# Changing a minibinder against a Filarioidea SEA domain-containing protein

The target, a SEA domain-containing protein from Filarioidea, possibly just one domain of it: MAFITIKFPSSSPSSSSRTDRPPYPFDFTTFLPNFTTQPFAPIFPTPHKPAITTPPNPTDRLQKRTFLCHMYLLNKANEAYVDHNHFEYRQASQMIQNAIYRQLKRSPLQPYLENVYVWYLYNSDPHLAVEFSIVLLLPSRSNIGLTSVRNVFISILPEIEEQLNGAQIDRDSISIQYLYRN

The starting 68-residue minibinder: MKIRSKTQKEEQADFKRRARLYSFAIDFRANKKKGKVTDEEEKEYRKVKSKMSSRDIQIAKFVVKISQ

Predicted starting complex, target first:
């Protein structure tokens, strides 16, 4: 079978120092989920069903802990994402949410993970900014906090990147905020 | 005339500001259900909310919902 090599030559005549073009934009077609079209409400991805884990100390009260997170997918800005009703926005949001959720389920946070919600994508040219939440169900005396969540999240980034077809996450700009509760 | 886009630092600062607003909204809602909100606190909440975009308000409502 003949291989078709697709080369993207520089279309800019003013650029003279290139060697290779970046890879093709992220391709979501292999992850075509079954969707029902939604009306004009703001569109958030369907949350995963909560993962119910039995804590080691059944007498401890369980409390939700929500971590608000921001990151960049390098070179993944896409004009289709400007319209949040666009099918490609919904598909990208769900793929990113699934990747984060699945890799956290394979991490030391697995016993506590309730859900992940990707709730906002926007273009920060040339990058895609991603805002999401990690929701843990923790005993009230748990020592799991911001540092633990950050360290685990950074440790699973290669697996998230692989699940997103080699997308690169800017590790140095990841922001995780603890959602304060009184 | 040039129109500046936000830098990454500006976007990250905006995210931290919005995260603090979400925390404030959760605390405000919890205190209001308990009847512990003063008129001044409610006025301040309305002032902060009036400066938010419709999208920011919808995101805040969603974050409050998933955190309850």

The site is mostly a face of the target's strands, including L68, H70, Y117, W119, Y120, E131, Q177 and L179, with F44 on a neighbouring loop. The binder covers it with helices 1 and 3. All structures and binding effects here are computed, and none is measured.

Each mutant is built on, and compared with, the parent sequence, meaning the best design so far. Changed residues belong to the binder, and their partners to the target.

## 1. F15P+Y22L

In helix 1, F15 lies against target L68, C69, H70, W119, E131, S175 and Q177, while Y22 touches L68. What does changing both do to complex formation?

It is predicted to be strongly disfavoured, and no reliable pose emerges. Proline removes a broad aromatic contact and probably disrupts the helix, though Y22L may contribute.

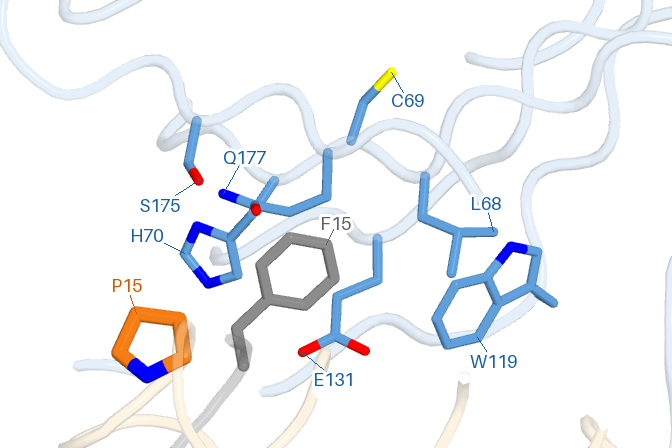
F15P overlaid on the parent's pose near target L68, H70 and W119, with the old side chain gray, the new one orange and target residues blue. Only one of the repeated predictions is pictured each time, with dashes for its possible hydrogen bonds; a bond that most other predictions lack is treated as absent in the text.

## 2. I59L+F62M

Both helix 3 residues touch target F44 and W119, with I59 also reaching Y120 and F62 reaching Y117. Good idea or bad idea?

Bad idea: predicted binding drops. L59 keeps W119 and Y120, but M62 keeps only W119. Their flexible or differently branched shapes may fit this aromatic patch less well.

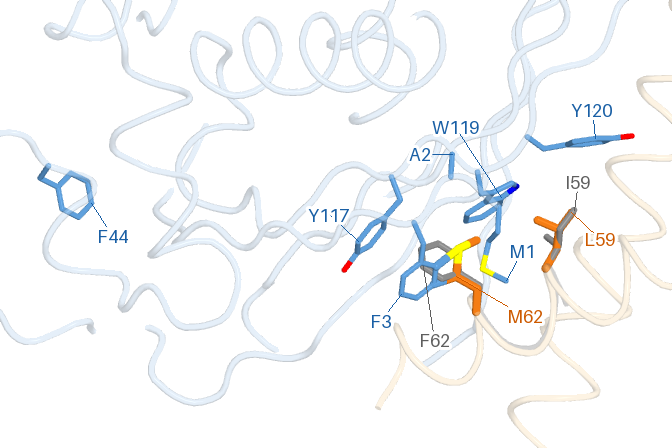
I59L and F62M beside target F44, Y117, W119 and Y120.

## 3. K16Y+A19P+Y22F

On helix 1, K16 and A19 meet target Q177, and Y22 meets L68. Do these changes help or hurt?

They hurt badly in the prediction, leaving the binder's placement uncertain. Proline is the likeliest cause, since it cannot donate the backbone hydrogen bond a helix needs.

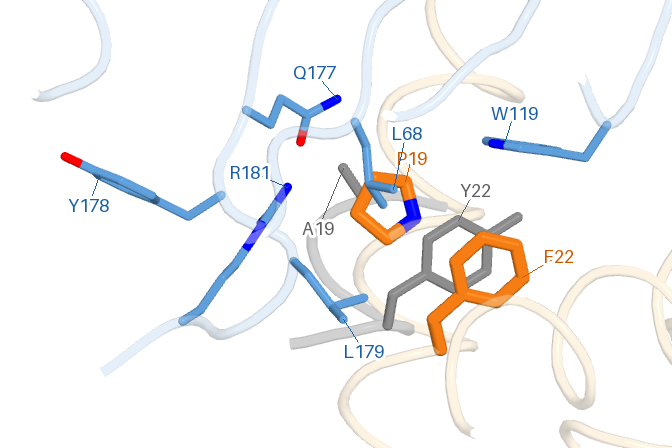
A19P and Y22F near target L68, Q177 and L179.

## 4. I3K+V63I

I3 is in a loop with no lasting target contact, and V63 in helix 3 touches target L68. How does complex formation respond?

It is predicted to be favoured, and this mutant becomes the parent sequence. I63 reaches W119 and L179 as well as L68, so its extra carbon may fill a hydrophobic gap. K3 makes no steady contact, but an indirect effect remains possible.

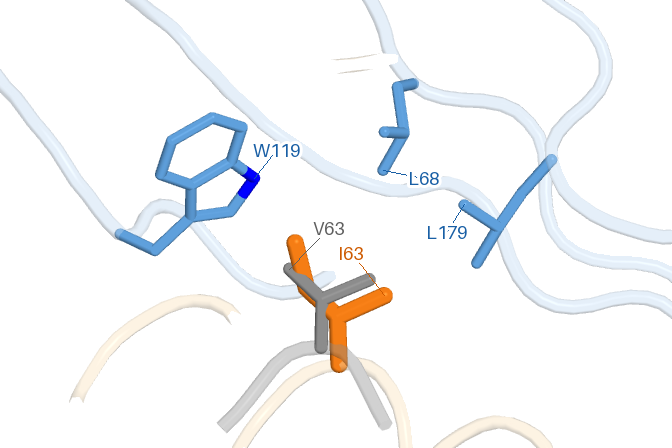
V63I among target L68, W119 and L179.

## 5. F15E+S23G+I26V

Along helix 1, F15 occupies its pocket beside target L68 and H70, S23 grazes Y178 through Y180, and I26 rests on L179. Is changing all three a good idea?

No, modelled binding falls steeply, with no trustworthy pose. Glutamate would put a negative charge near target E131, and glycine may loosen the helix.

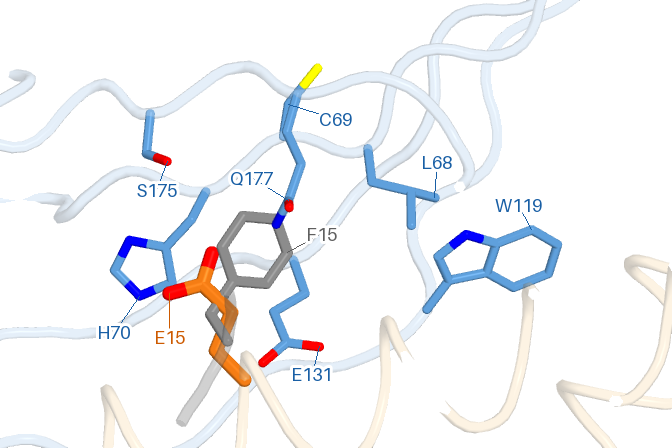
F15E near target L68, H70 and E131.

## 6. I26V+A30V

I26 rests on target L179, while A30, further along helix 1, has no steady partner. Does valine at both positions help or hurt?

It helps predicted binding, and both changes join the parent sequence. V26 still touches L179 and V30 finds no partner, so the contacts do not explain the gain. I26V alone probably did not sink mutant 5.

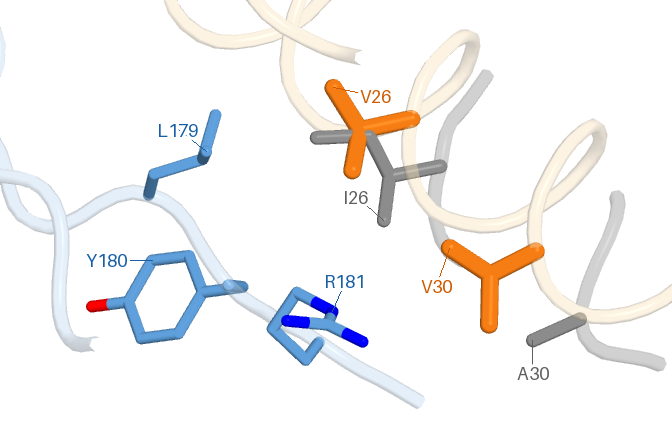
I26V and A30V near target L179, Y180 and R181.

## 7. A19N+R55D+F62Y

A19 touches target Q177. In helix 3, R55 lies against H84 and hydrogen-bonds to Y120, while F62 meets F44, Y117 and W119. What happens to complex formation?

It is predicted to be heavily disfavoured. N19 gains L68 and a hydrogen bond to Q177, but the binder shifts, D55 loses its partners and Y62 leaves F44. Aspartate is probably too short to replace arginine.

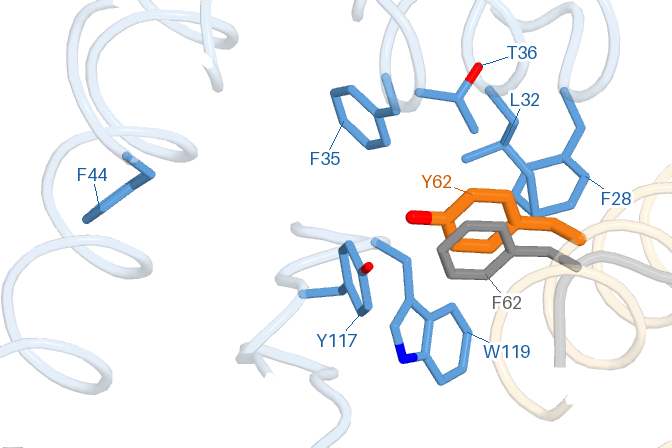
F62Y beside target F44, Y117 and W119.

## 8. F15M+I66M

F15 fills its helix 1 pocket, and I66 in helix 3 touches target Y117 and V135. Are methionines here a good or bad idea?

A very bad one for predicted affinity, and the complex cannot be placed with confidence. Methionine is hydrophobic, but may be too flexible to replace a flat ring or a branched side chain.

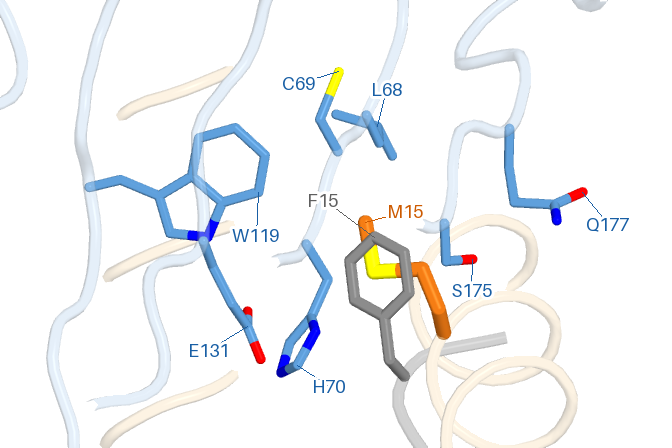
F15M near target L68, H70 and W119.

## 9. R4E+F15Y+I66V

Loop residue R4 brushes target D172 and S173, F15 sits in its pocket, and I66 touches Y117 and V135. Help or hurt?

The changes hurt predicted binding severely. Y15 hydrogen-bonds to the backbone of L68 and C69 but loses W119, S175 and Q177, suggesting that the hydroxyl repositions the ring. V66 loses V135, and E4 makes no steady contact, perhaps repelled by D172.

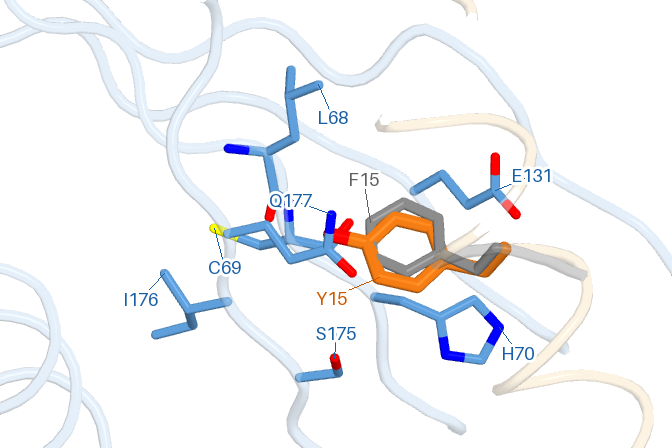
F15Y beside target L68, C69, H70 and E131.

## 10. F15N+V30Q

F15 spans the target strands from L68 to Q177, whereas V30 has no steady partner. How does the complex fare with two amides instead?

Its formation is predicted to be far less favourable, and no dependable pose is found. Small, polar asparagine probably leaves the pocket underfilled, though V30Q is not tested separately.

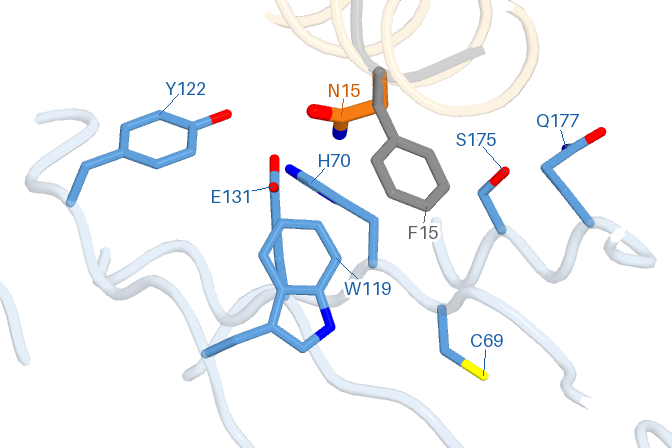
F15N overlaid on the parent's pose near target H70, W119 and Q177.

## 11. R55K+F62Y

R55 contacts target H84 and Y120, and F62 touches F44, Y117 and W119. Are these conservative changes a good idea?

No, predicted affinity falls. K55 keeps the hydrogen bond to Y120 but loses H84. As in mutant 7, Y62 leaves F44 and the binder shifts, hinting that the added hydroxyl fits poorly.

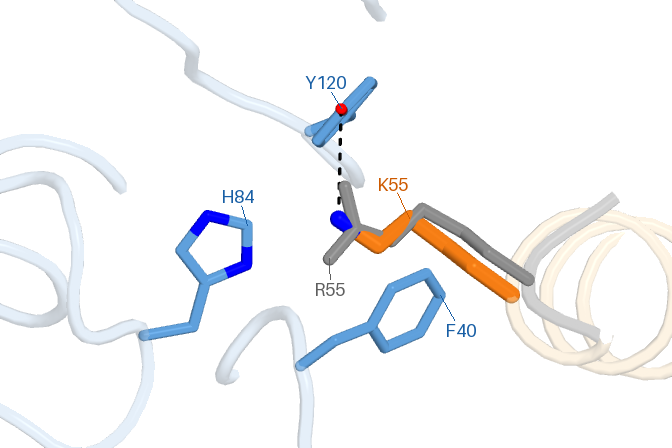
R55K near target F40, H84 and Y120.

## 12. R4E+S23M+S67L

R4 skims target D172 and S173. S23 hydrogen-bonds to the backbone of Y180, and S67 in helix 3 to T66. Do the replacements help or hurt?

They hurt greatly, by prediction. M23 meets L179, and L67 touches R181 and makes a backbone hydrogen bond to K64. However, E4 has no partner, both serine bonds vanish, and binder I63 and I66 lose L179 and V135 respectively. The added bulk may disturb neighbouring packing.

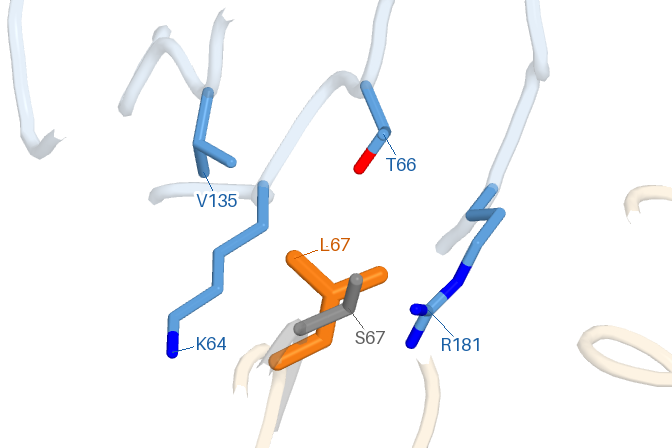
S67L near target K64, T66 and R181, with the old binder overlaid on the new pose.

## 13. K16S+R18K

In helix 1, K16 lightly touches target S175 and Q177, and R18 forms a salt bridge with E131. What is the effect on complex formation?

It is predicted to be disfavoured. K18 keeps the bridge and S16 hydrogen-bonds to Q177, but binder F15 and A19 lose that residue. The new polar bond may not repay the lost packing.

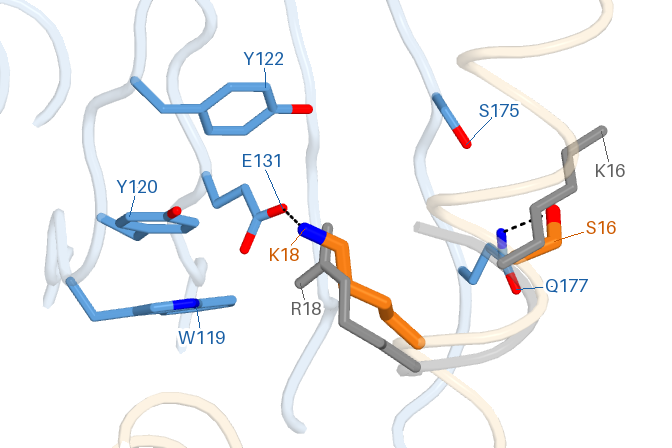
K16S and R18K near target E131, S175 and Q177.

## 14. Q8S+F15L

Q8 in helix 1 rests against target Y72, and F15 holds its usual pocket. Good or bad idea to shrink both?

Bad idea, with a large drop in computed binding. S8 hydrogen-bonds to the backbone of D172, while L15 gains I176 but loses H70, W119 and E131. The binder shifts, and its E11 leaves target Y122 and S124. Leucine apparently cannot cover the same surface as the ring.

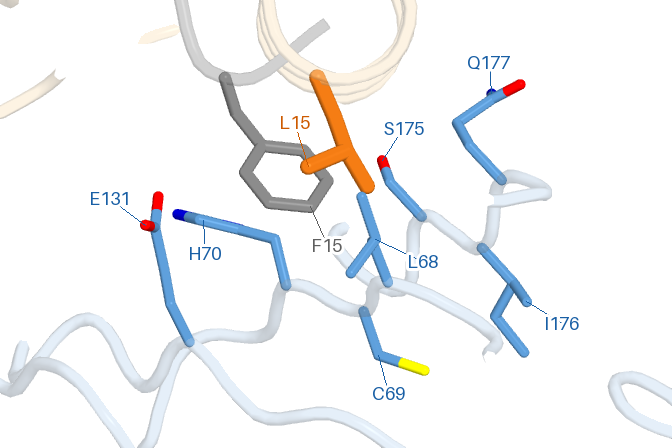
Q8S's companion change, F15L, among target L68, C69, S175, I176 and Q177.

## 15. R18H+V26Q+Q58L

R18 pairs with target E131, V26 touches L179, and Q58 in helix 3 touches P42. Does this set help or hurt?

It hurts sharply in the prediction, with no convincing pose. Histidine, shorter and mostly neutral, probably forfeits the salt bridge, while glutamine brings a polar group to a hydrophobic contact.

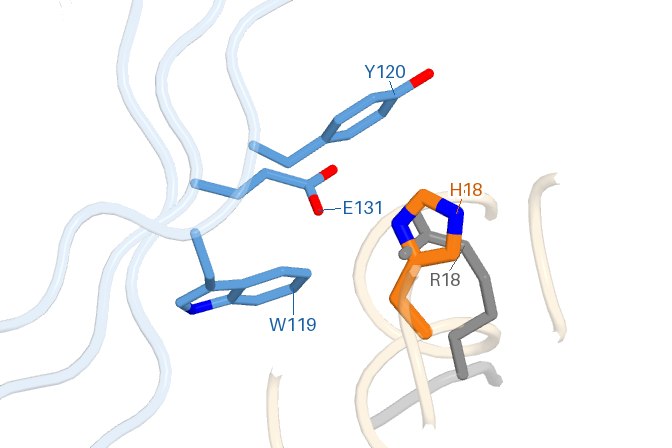
R18H near target W119, Y120 and E131.

## 16. Q12L+Y22M+I63V

In helix 1, Q12 hydrogen-bonds to the backbone of target S173, and Y22 touches L68 and W119. I63 meets L68 and L179. What follows for complex formation?

It is predicted to be strongly favoured, making this the new parent sequence. L12 lies against H70, M22 keeps L68, and V63 touches T66 and L179. Binder V26 and V30 now reach Y180, and R18 hydrogen-bonds to Y120. Closer hydrophobic packing may outweigh the lost hydrogen bonds, including those of S23 and S67. No single change can take the credit, and the return to valine shows that I63 is not essential.

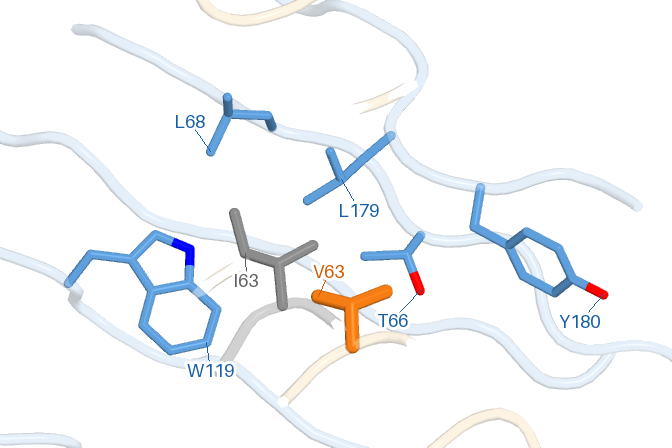
I63V near target T66, L68 and L179.

## 17. E10G+L21Y+K49R

E10 and L21 in helix 1 and K49 in helix 2 have no steady target partners. Is changing them a good idea or a bad one?

Neither, really: predicted binding holds about steady, and the parent sequence stays. The new residues also stay off the target, which probably explains the tolerance.

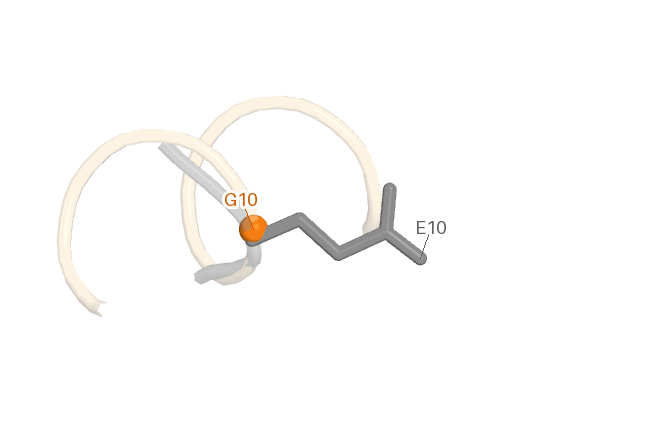
E10G, with no target residue close enough to be drawn.

## What does this target want from a binder?

The best design is mutant 16, with a confidently modelled interface and far better predicted binding than the start. It carries I3K+Q12L+Y22M+I26V+A30V: MKKRSKTQKEELADFKRRARLMSFAVDFRVNKKKGKVTDEEEKEYRKVKSKMSSRDIQIAKFVVKISQ

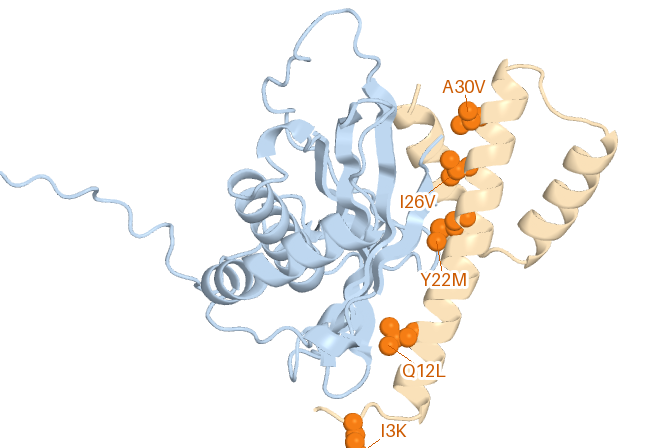
The final complex, with the target pale blue, the binder pale orange and side chains that differ from the start as orange spheres.

The predictions favour phenylalanine at binder position 15, against target L68, C69, H70 and Q177. Every mutant replacing it fares much worse, although each carries other changes. Around it, the best design has L12 against H70, a small A19 against Q177, and M22 against L68. Binder R18 supplies a salt bridge to target E131, and E11 hydrogen-bonds to Y72 and S124.

Compact hydrophobic side chains at binder positions 26, 30 and 63 suit target L179 and Y180. On helix 3, the predictions favour keeping R55 by target Y120, and I59, F62 and I66 against the aromatic patch of F44, Y117 and W119.

They argue against prolines in helix 1, acidic residues at 4, 15 or 55, tyrosine at 62, bulk at 23 and 67 together, and trading packing for an extra hydrogen bond. Because the changes come in groups, each single-position preference remains an inference.